The target was a DUF2175 domain-containing protein from Thermoproteaceae. Its site combined a lysine-rich helical surface, a strand bearing two phenylalanines, and loops that included a tryptophan near the amino terminus.

Target sequence: MSRKIWKCYRCGEEVVEGMKFTFTKQGPIHWECFRAEVRDRFNGSIPEDVNIMLELLDYLADGIVKIKELETRASSDELRQVLMARRKIIEGEMAKLMSELNKVLYGSA

Starting 70-residue minibinder: GYELSEEEEEDLEDIIAVVEEILRSNGVKVSERDRRIYREKYKELVSEYYGEFLNYAGIINLFANMVLNQ

Structure prediction before any mutation:
Amino acid sequence: MSRKIWKCYRCGEEVVEGMKFTFTKQGPIHWECFRAEVRDRFNGSIPEDVNIMLELLDYLADGIVKIKELETRASSDELRQVLMARRKIIEGEMAKLMSELNKVLYGSA
Amino acid sequence: GYELSEEEEEDLEDIIAVVEEILRSNGVKVSERDRRIYREKYKELVSEYYGEFLNYAGIINLFANMVLNQ
């Protein structure tokens, strides 16, 4: 059984392991492609509140990628489980913030 | 069909808890029908992906969008 890999809906390329990505209403998208989409939506003049949310999301996404890397390098199962637990908490927070950003971008109506 | 491991069951419940939090802030509840749909979708995702390619945050957003896009 071949492994399934997400494809970015903006550029059409695969989201390979280690890449930052997210989901919008249109599906999976590379993080950098998403930032470009947001810039396009505001004609290059992104509101400061949106910029702040994007900066926090970028930071969380970087952290998630780093923790996944550290998980592969951990030699003990105990450490790996600690890292995984922390990563999942951060992923939950990223998902919540992404939901709030989607409200700003697309509205609740 | 595919049966979830104990760890996968725990992860699914944690995922649904975050989805419920997101949906509650949008004034939407997770129905029992939604829970069954999430469980079947999660079985599909975990059986067809290697664990290192699963995106915990992405699955949360996918599940939330399945209801919010109704």

All structures, and all verdicts on whether binding rose, fell or held steady, were computed rather than measured. Initially, the binder's first and third helices lay against the target's helical surface, while its second helix and the following loop reached the amino terminus. Each variant introduced substitutions into the running best, beginning with this design.

## Variant 1

Changing leucine 54 to glutamine, tyrosine 56 to asparagine and alanine 57 to lysine was predicted to weaken binding greatly. No reliable pose emerged. The binder's Ala57 had rested against target Glu91, where lysine may have been too long despite its complementary charge.

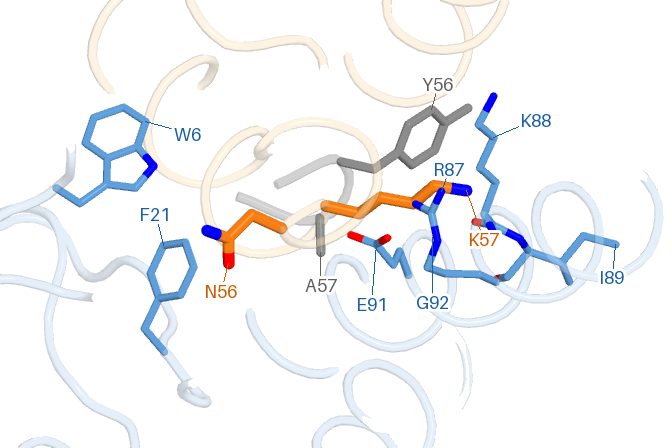
Lys57 and Asn56 overlaid on the earlier pose near target Lys88 and Glu91, with old side chains gray, new ones orange and target residues blue. Throughout, dashed lines are the polar contacts of just the one model drawn; the text counts only contacts that most of the models share.

## Variant 2

With serine 25 changed to aspartate, tyrosine 56 to methionine, glycine 58 to histidine and asparagine 61 to methionine, the modelled interface improved, giving a new running best. Where glycine had offered little, His58 packed against target Phe21 and Phe23 and hydrogen-bonded to the Phe21 backbone. Met61 lost asparagine's hydrogen bond but brought a nonpolar chain to target Ala95 and Met98. Either could have helped, though neither was tested alone.

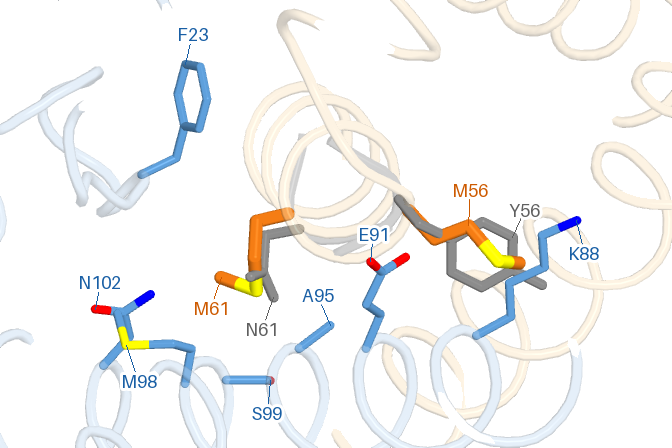
Asparagine 61 and tyrosine 56 to methionine, near target Lys88, Glu91, Ala95 and Met98.

## Variant 3

Changing phenylalanine 53 to leucine and methionine 56 to glycine was computed to be favorable, and both were kept. Leu53 retained contact with target Trp6, Val15 and Val16, exchanging Glu17 for Phe21. Gly56 gave up packing but preserved the backbone hydrogen bond to target Glu91, suggesting that a side chain was dispensable here.

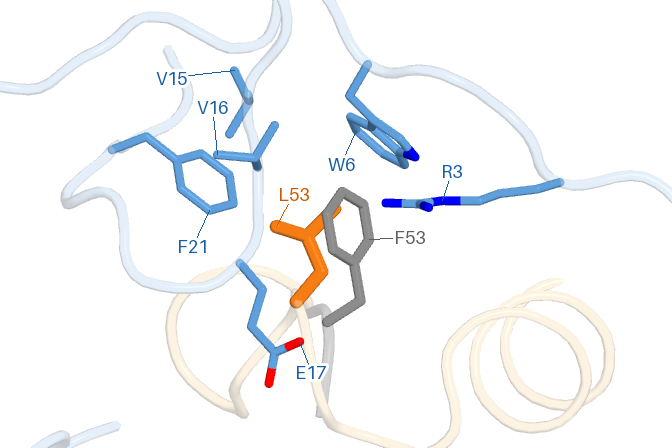
Phenylalanine 53 to leucine, near target Trp6, Val15, Val16 and Phe21.

## Variant 4

Substitutions of glutamate 48 to aspartate, glutamate 52 to lysine, methionine 61 to glutamine and asparagine 65 to alanine made the modelled interaction weaker. Polar Gln61 no longer packed against target Met94 and Ala95, and Ala65 lost the hydrogen bond to the target's Thr24 backbone. These losses apparently outweighed new hydrogen bonds and relief of repulsion near target Glu17.

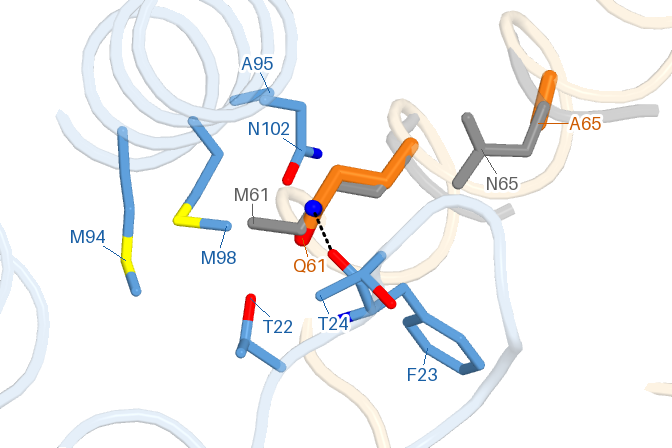
Methionine 61 to glutamine and asparagine 65 to alanine, near target Phe23, Thr24 and Met98.

## Variant 5

Changing leucine 45 to isoleucine and tyrosine 49 to phenylalanine was predicted to be harmless, though the running best stood. Neither new residue touched the target steadily, so tyrosine's lost hydrogen bond to the target's Lys4 backbone seemed to matter little in this design.

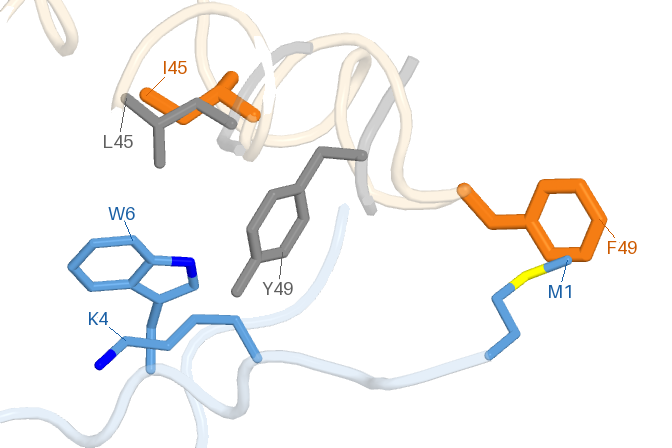
Tyrosine 49 to phenylalanine and leucine 45 to isoleucine, near target Lys4 and Trp6.

## Variant 6

When methionine 61 and asparagine 65 were both changed to serine, the modelled interface deteriorated sharply. Ser61 only grazed the target's hydrophobic patch around Phe23, Ala95 and Met98, and Ser65 lost hold of target Thr24 and Lys25. Serine was probably too short to span these gaps.

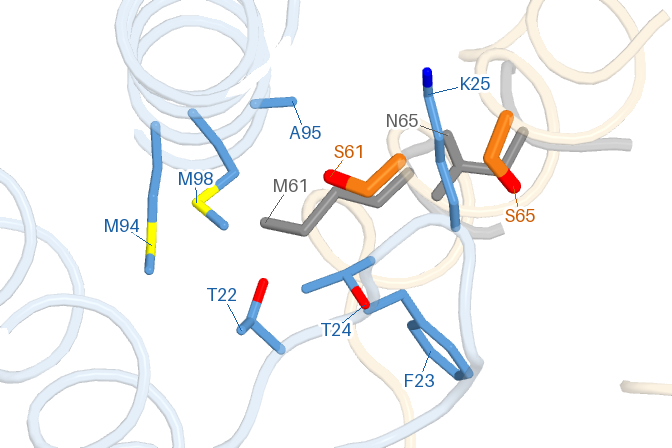
Methionine 61 and asparagine 65 to serine, near target Phe23, Thr24 and Met98.

## Variant 7

Changing glutamate 21 to arginine and leucine 54 to phenylalanine was computed to be highly unfavorable. The binder could not be placed confidently. Arginine reversed a charge formerly paired with target Lys96, and phenylalanine may have crowded target Phe21 and Phe23.

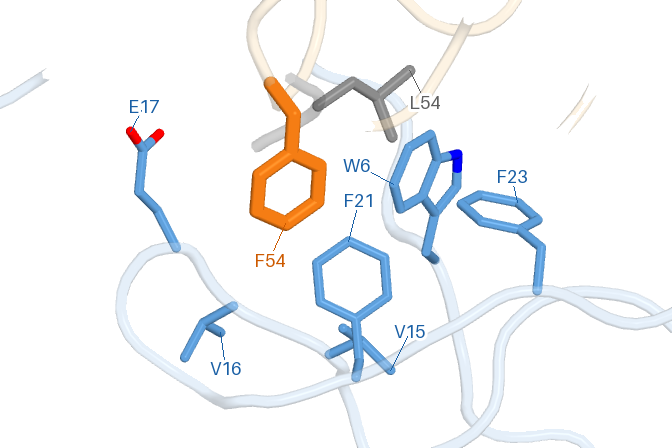
Leucine 54 to phenylalanine, near target Trp6, Phe21 and Phe23.

## Variant 8

After glutamate 48 was changed to histidine, tyrosine 49 to phenylalanine and glycine 56 to methionine, the modelled interaction got much weaker. All three gained packing, but the binder's Asp14 lost its salt bridge to target Lys88, and its Val18 left target Gly92. Methionine, lying against that lysine, may have displaced the first helix.

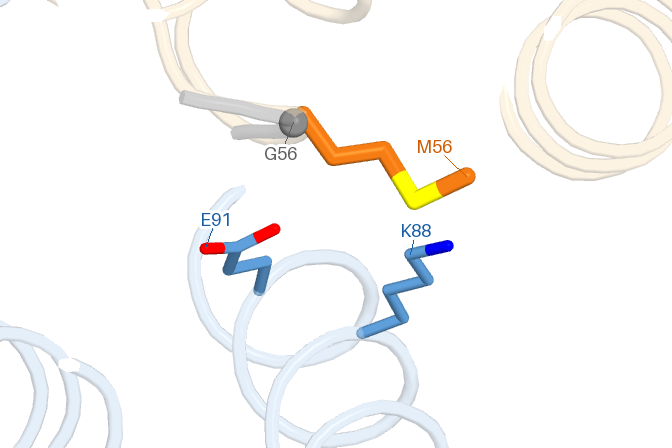
Glycine 56 to methionine, beside target Lys88 and Glu91.

## Variant 9

Substitutions of glutamate 44 to tryptophan, tyrosine 49 to glutamine, asparagine 55 to arginine and glycine 56 to lysine were predicted to be very harmful. Without a trustworthy pose the cause stayed uncertain, though added positive charge near target Lys88 was a candidate.

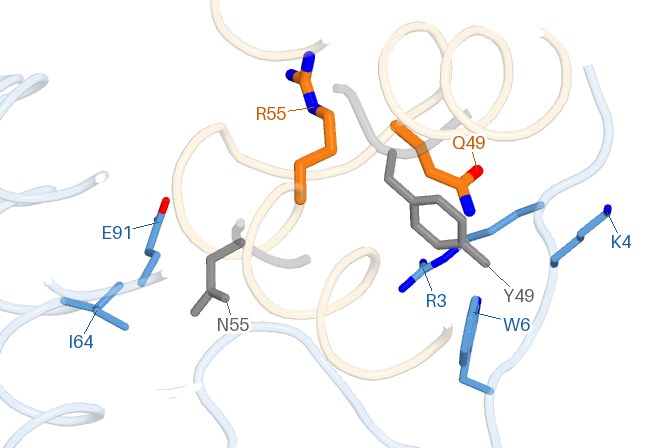
Gln49 and Arg55 overlaid on the earlier pose, near target Lys4, Trp6 and Ile64.

## Variant 10

Changing leucine 53 to phenylalanine, leucine 54 to glutamate and asparagine 69 to aspartate was predicted to weaken binding severely, leaving the pose unresolved. Leu54 had lain against target Phe21 and Phe23, where a carboxylate would presumably be costly to bury. Asn69's hydrogen bond to the target's Lys25 backbone was also at risk.

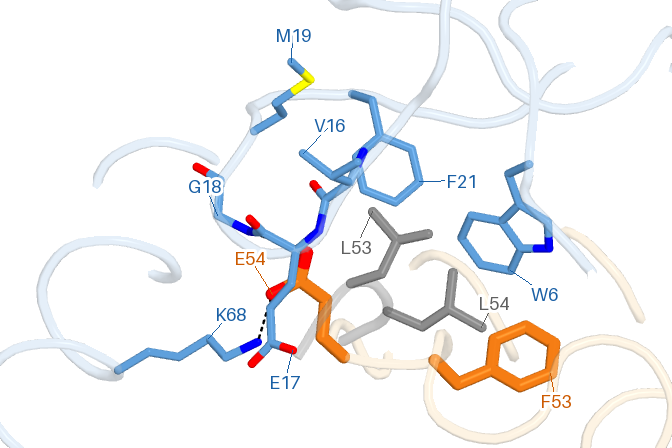
Leucine 54 to glutamate and leucine 53 to phenylalanine, near target Trp6, Glu17 and Phe21.

## Variant 11

With isoleucine 22 changed to asparagine and isoleucine 60 to glycine, the modelled interaction became far weaker, and no dependable complex formed. Both isoleucines had covered target Ala95, so the pair probably removed important hydrophobic packing.

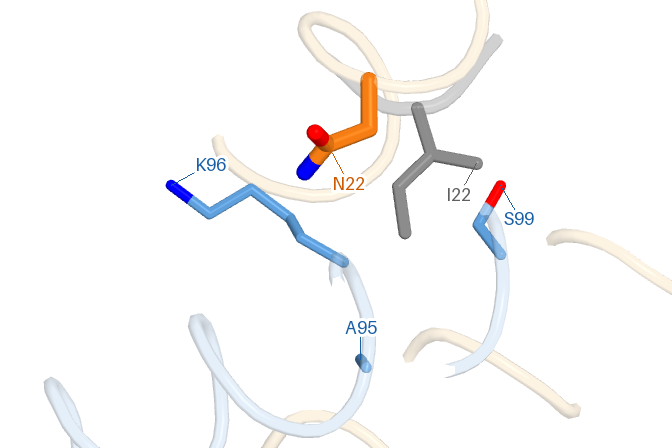
Asn22 overlaid on the earlier pose, near target Ala95, Lys96 and Ser99.

## Variant 12

Changing leucine 45 to isoleucine, glycine 51 to arginine and leucine 54 to isoleucine was predicted to strengthen binding, and this became the running best. Both isoleucines packed against target Trp6, with position 54 leaving the target's phenylalanines, while Arg51 made no lasting contact. The binder's Ser47 and Glu48 gained backbone hydrogen bonds to target Arg3 and Lys4, respectively, and Glu48 added a salt bridge. Better packing around the tryptophan may have settled this whole region.

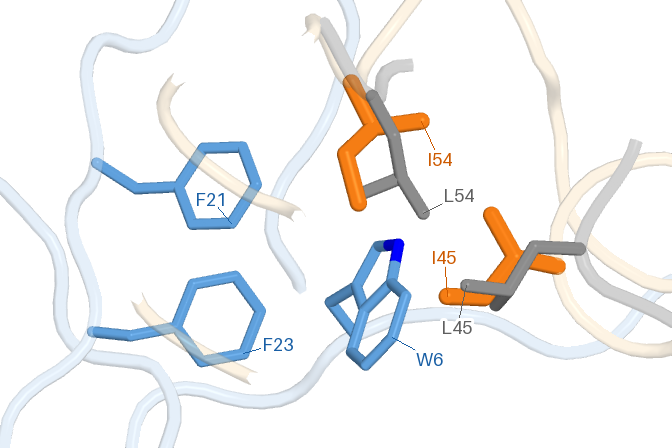
Leucines 54 and 45 to isoleucine, near target Trp6, Phe21 and Phe23.

## Variant 13

Substitutions of glutamate 7 to aspartate, valine 18 to threonine, serine 47 to valine and isoleucine 54 to tryptophan were computed to be strongly unfavorable. No convincing pose remained. Tryptophan may have been too bulky beside target Trp6, or threonine too polar against target Gly92.

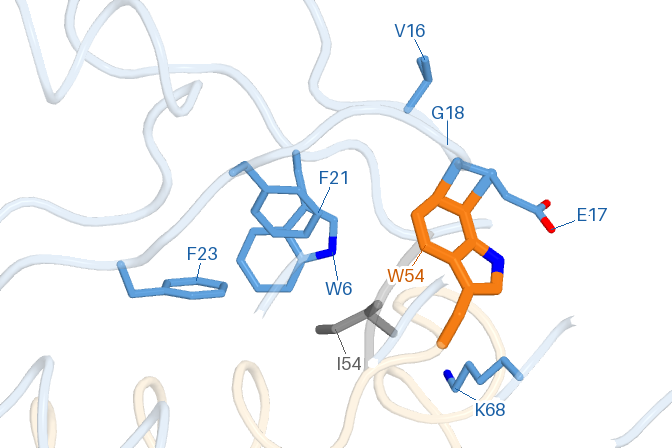
Isoleucine 54 to tryptophan, near target Trp6, Phe21 and Lys68.

## Variant 14

On changing tyrosine 49 to phenylalanine and histidine 58 to alanine, the modelled interface deteriorated greatly. Both positions kept their packing but lost hydrogen bonds, to target Arg3 and Phe21 respectively. Phe49 had been tolerated in variant 5, which cast suspicion on losing histidine, although the surrounding contacts had since changed.

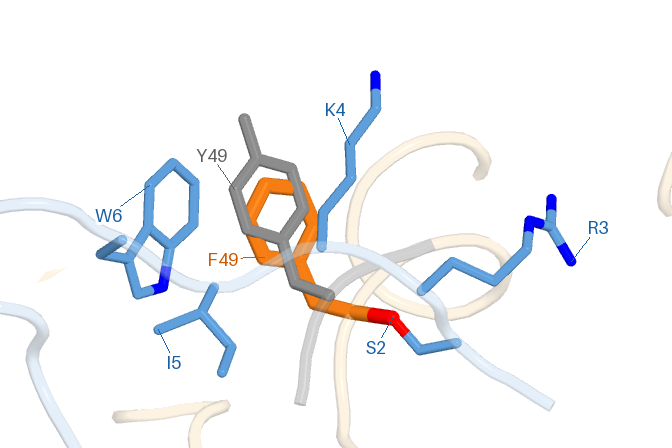
Tyrosine 49 to phenylalanine, near target Arg3, Lys4, Ile5 and Trp6.

## Variant 15

Changing tyrosine 50 to leucine and asparagine 65 to tyrosine was predicted to be very harmful. Leu50 lost contact with target Ile5, and Tyr65 hydrogen-bonded to target Asn102 instead of the Thr24 backbone. The new bond apparently could not repay these losses.

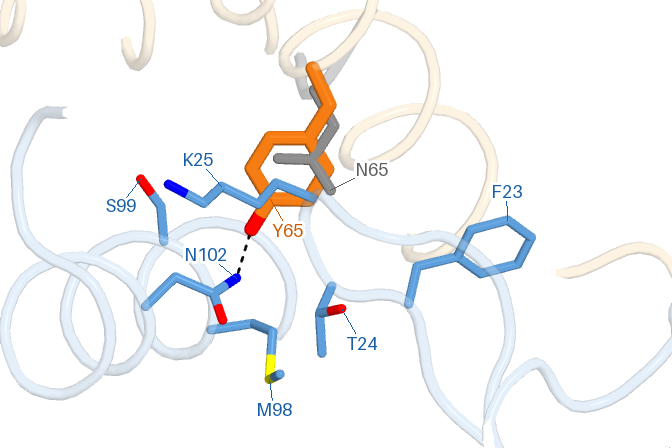
Asparagine 65 to tyrosine, near target Thr24, Lys25 and Asn102.

## Variant 16

Substitutions of asparagine 26 to aspartate and tyrosine 49 to histidine made the modelled interaction weaker. Asp26 gained a salt bridge to target Lys103, but His49 abandoned the packing against target Lys4, Ile5 and Trp6, and neighboring backbone hydrogen bonds disappeared. The smaller, more polar ring seemingly held this loop poorly.

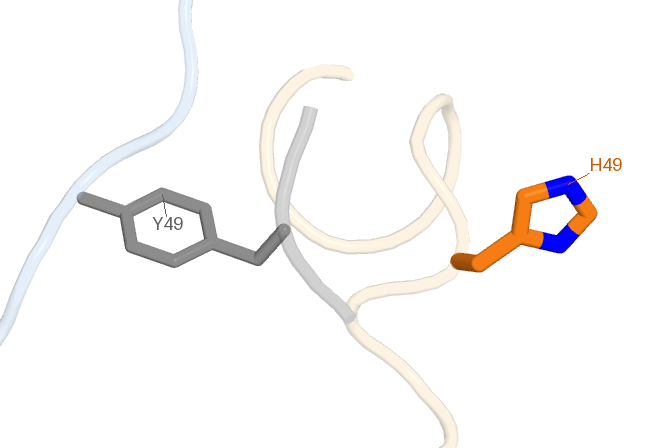
Tyrosine 49 to histidine, with the old binder overlaid on the new pose.

## Variant 17

Changing tyrosine 49 to phenylalanine, glycine 56 to methionine and histidine 58 to proline was predicted to weaken binding greatly. The three positions lost their hydrogen bonds to target Arg3, Glu91 and Phe21, and the binder's Asn65 lost its bond to target Thr24. Proline may also have distorted the start of the third helix.

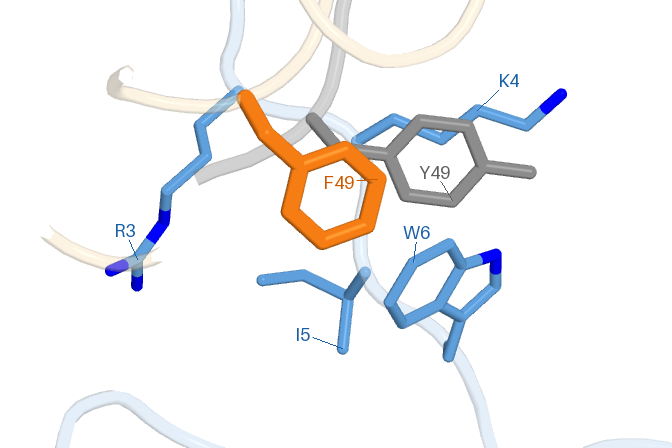
Tyrosine 49 to phenylalanine, beside target Lys4 and Trp6.

## What the predictions favor

Variant 12 was the best design, with a modelled interaction far stronger than at the start. It carried Asp25, His58 and Met61 from variant 2, Leu53 and Gly56 from variant 3, and its own Ile45, Arg51 and Ile54.

Final sequence: GYELSEEEEEDLEDIIAVVEEILRDNGVKVSERDRRIYREKYKEIVSEYYRELINGAHIIMLFANMVLNQ

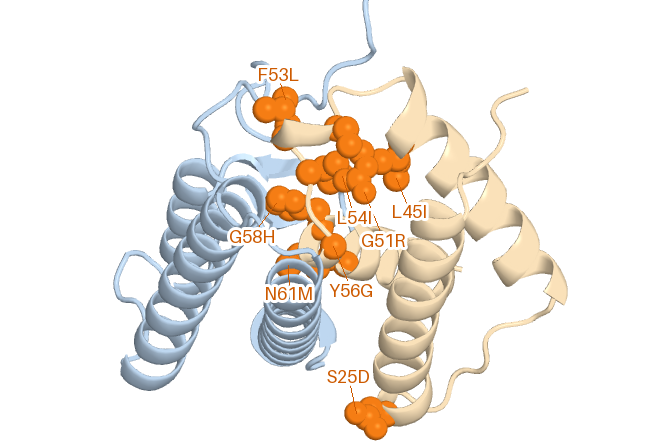
The final complex, with the target pale blue, the binder pale orange and side chains differing from the start as orange spheres.

Because substitutions came in groups, individual preferences remain inferences. The predictions favor nonpolar side chains at binder positions 22, 60 and 61 around target Ala95, medium aliphatic ones at 45, 53 and 54 near target Trp6 and Val16, and tyrosines at 49 and 50 along the target's amino terminus. They also favor His58, Asn65 and Asn69 as partners for the target backbone, glycine at 56 beside target Glu91, and acidic residues facing target Lys4, Lys88 and Lys96.

They argue against bulky or polar residues at binder position 54, long side chains at 56, small or polar ones in the hydrophobic patch, positive charge opposite the target's lysines, and giving up hydrogen bonds to the backbone of target Phe21 and Thr24.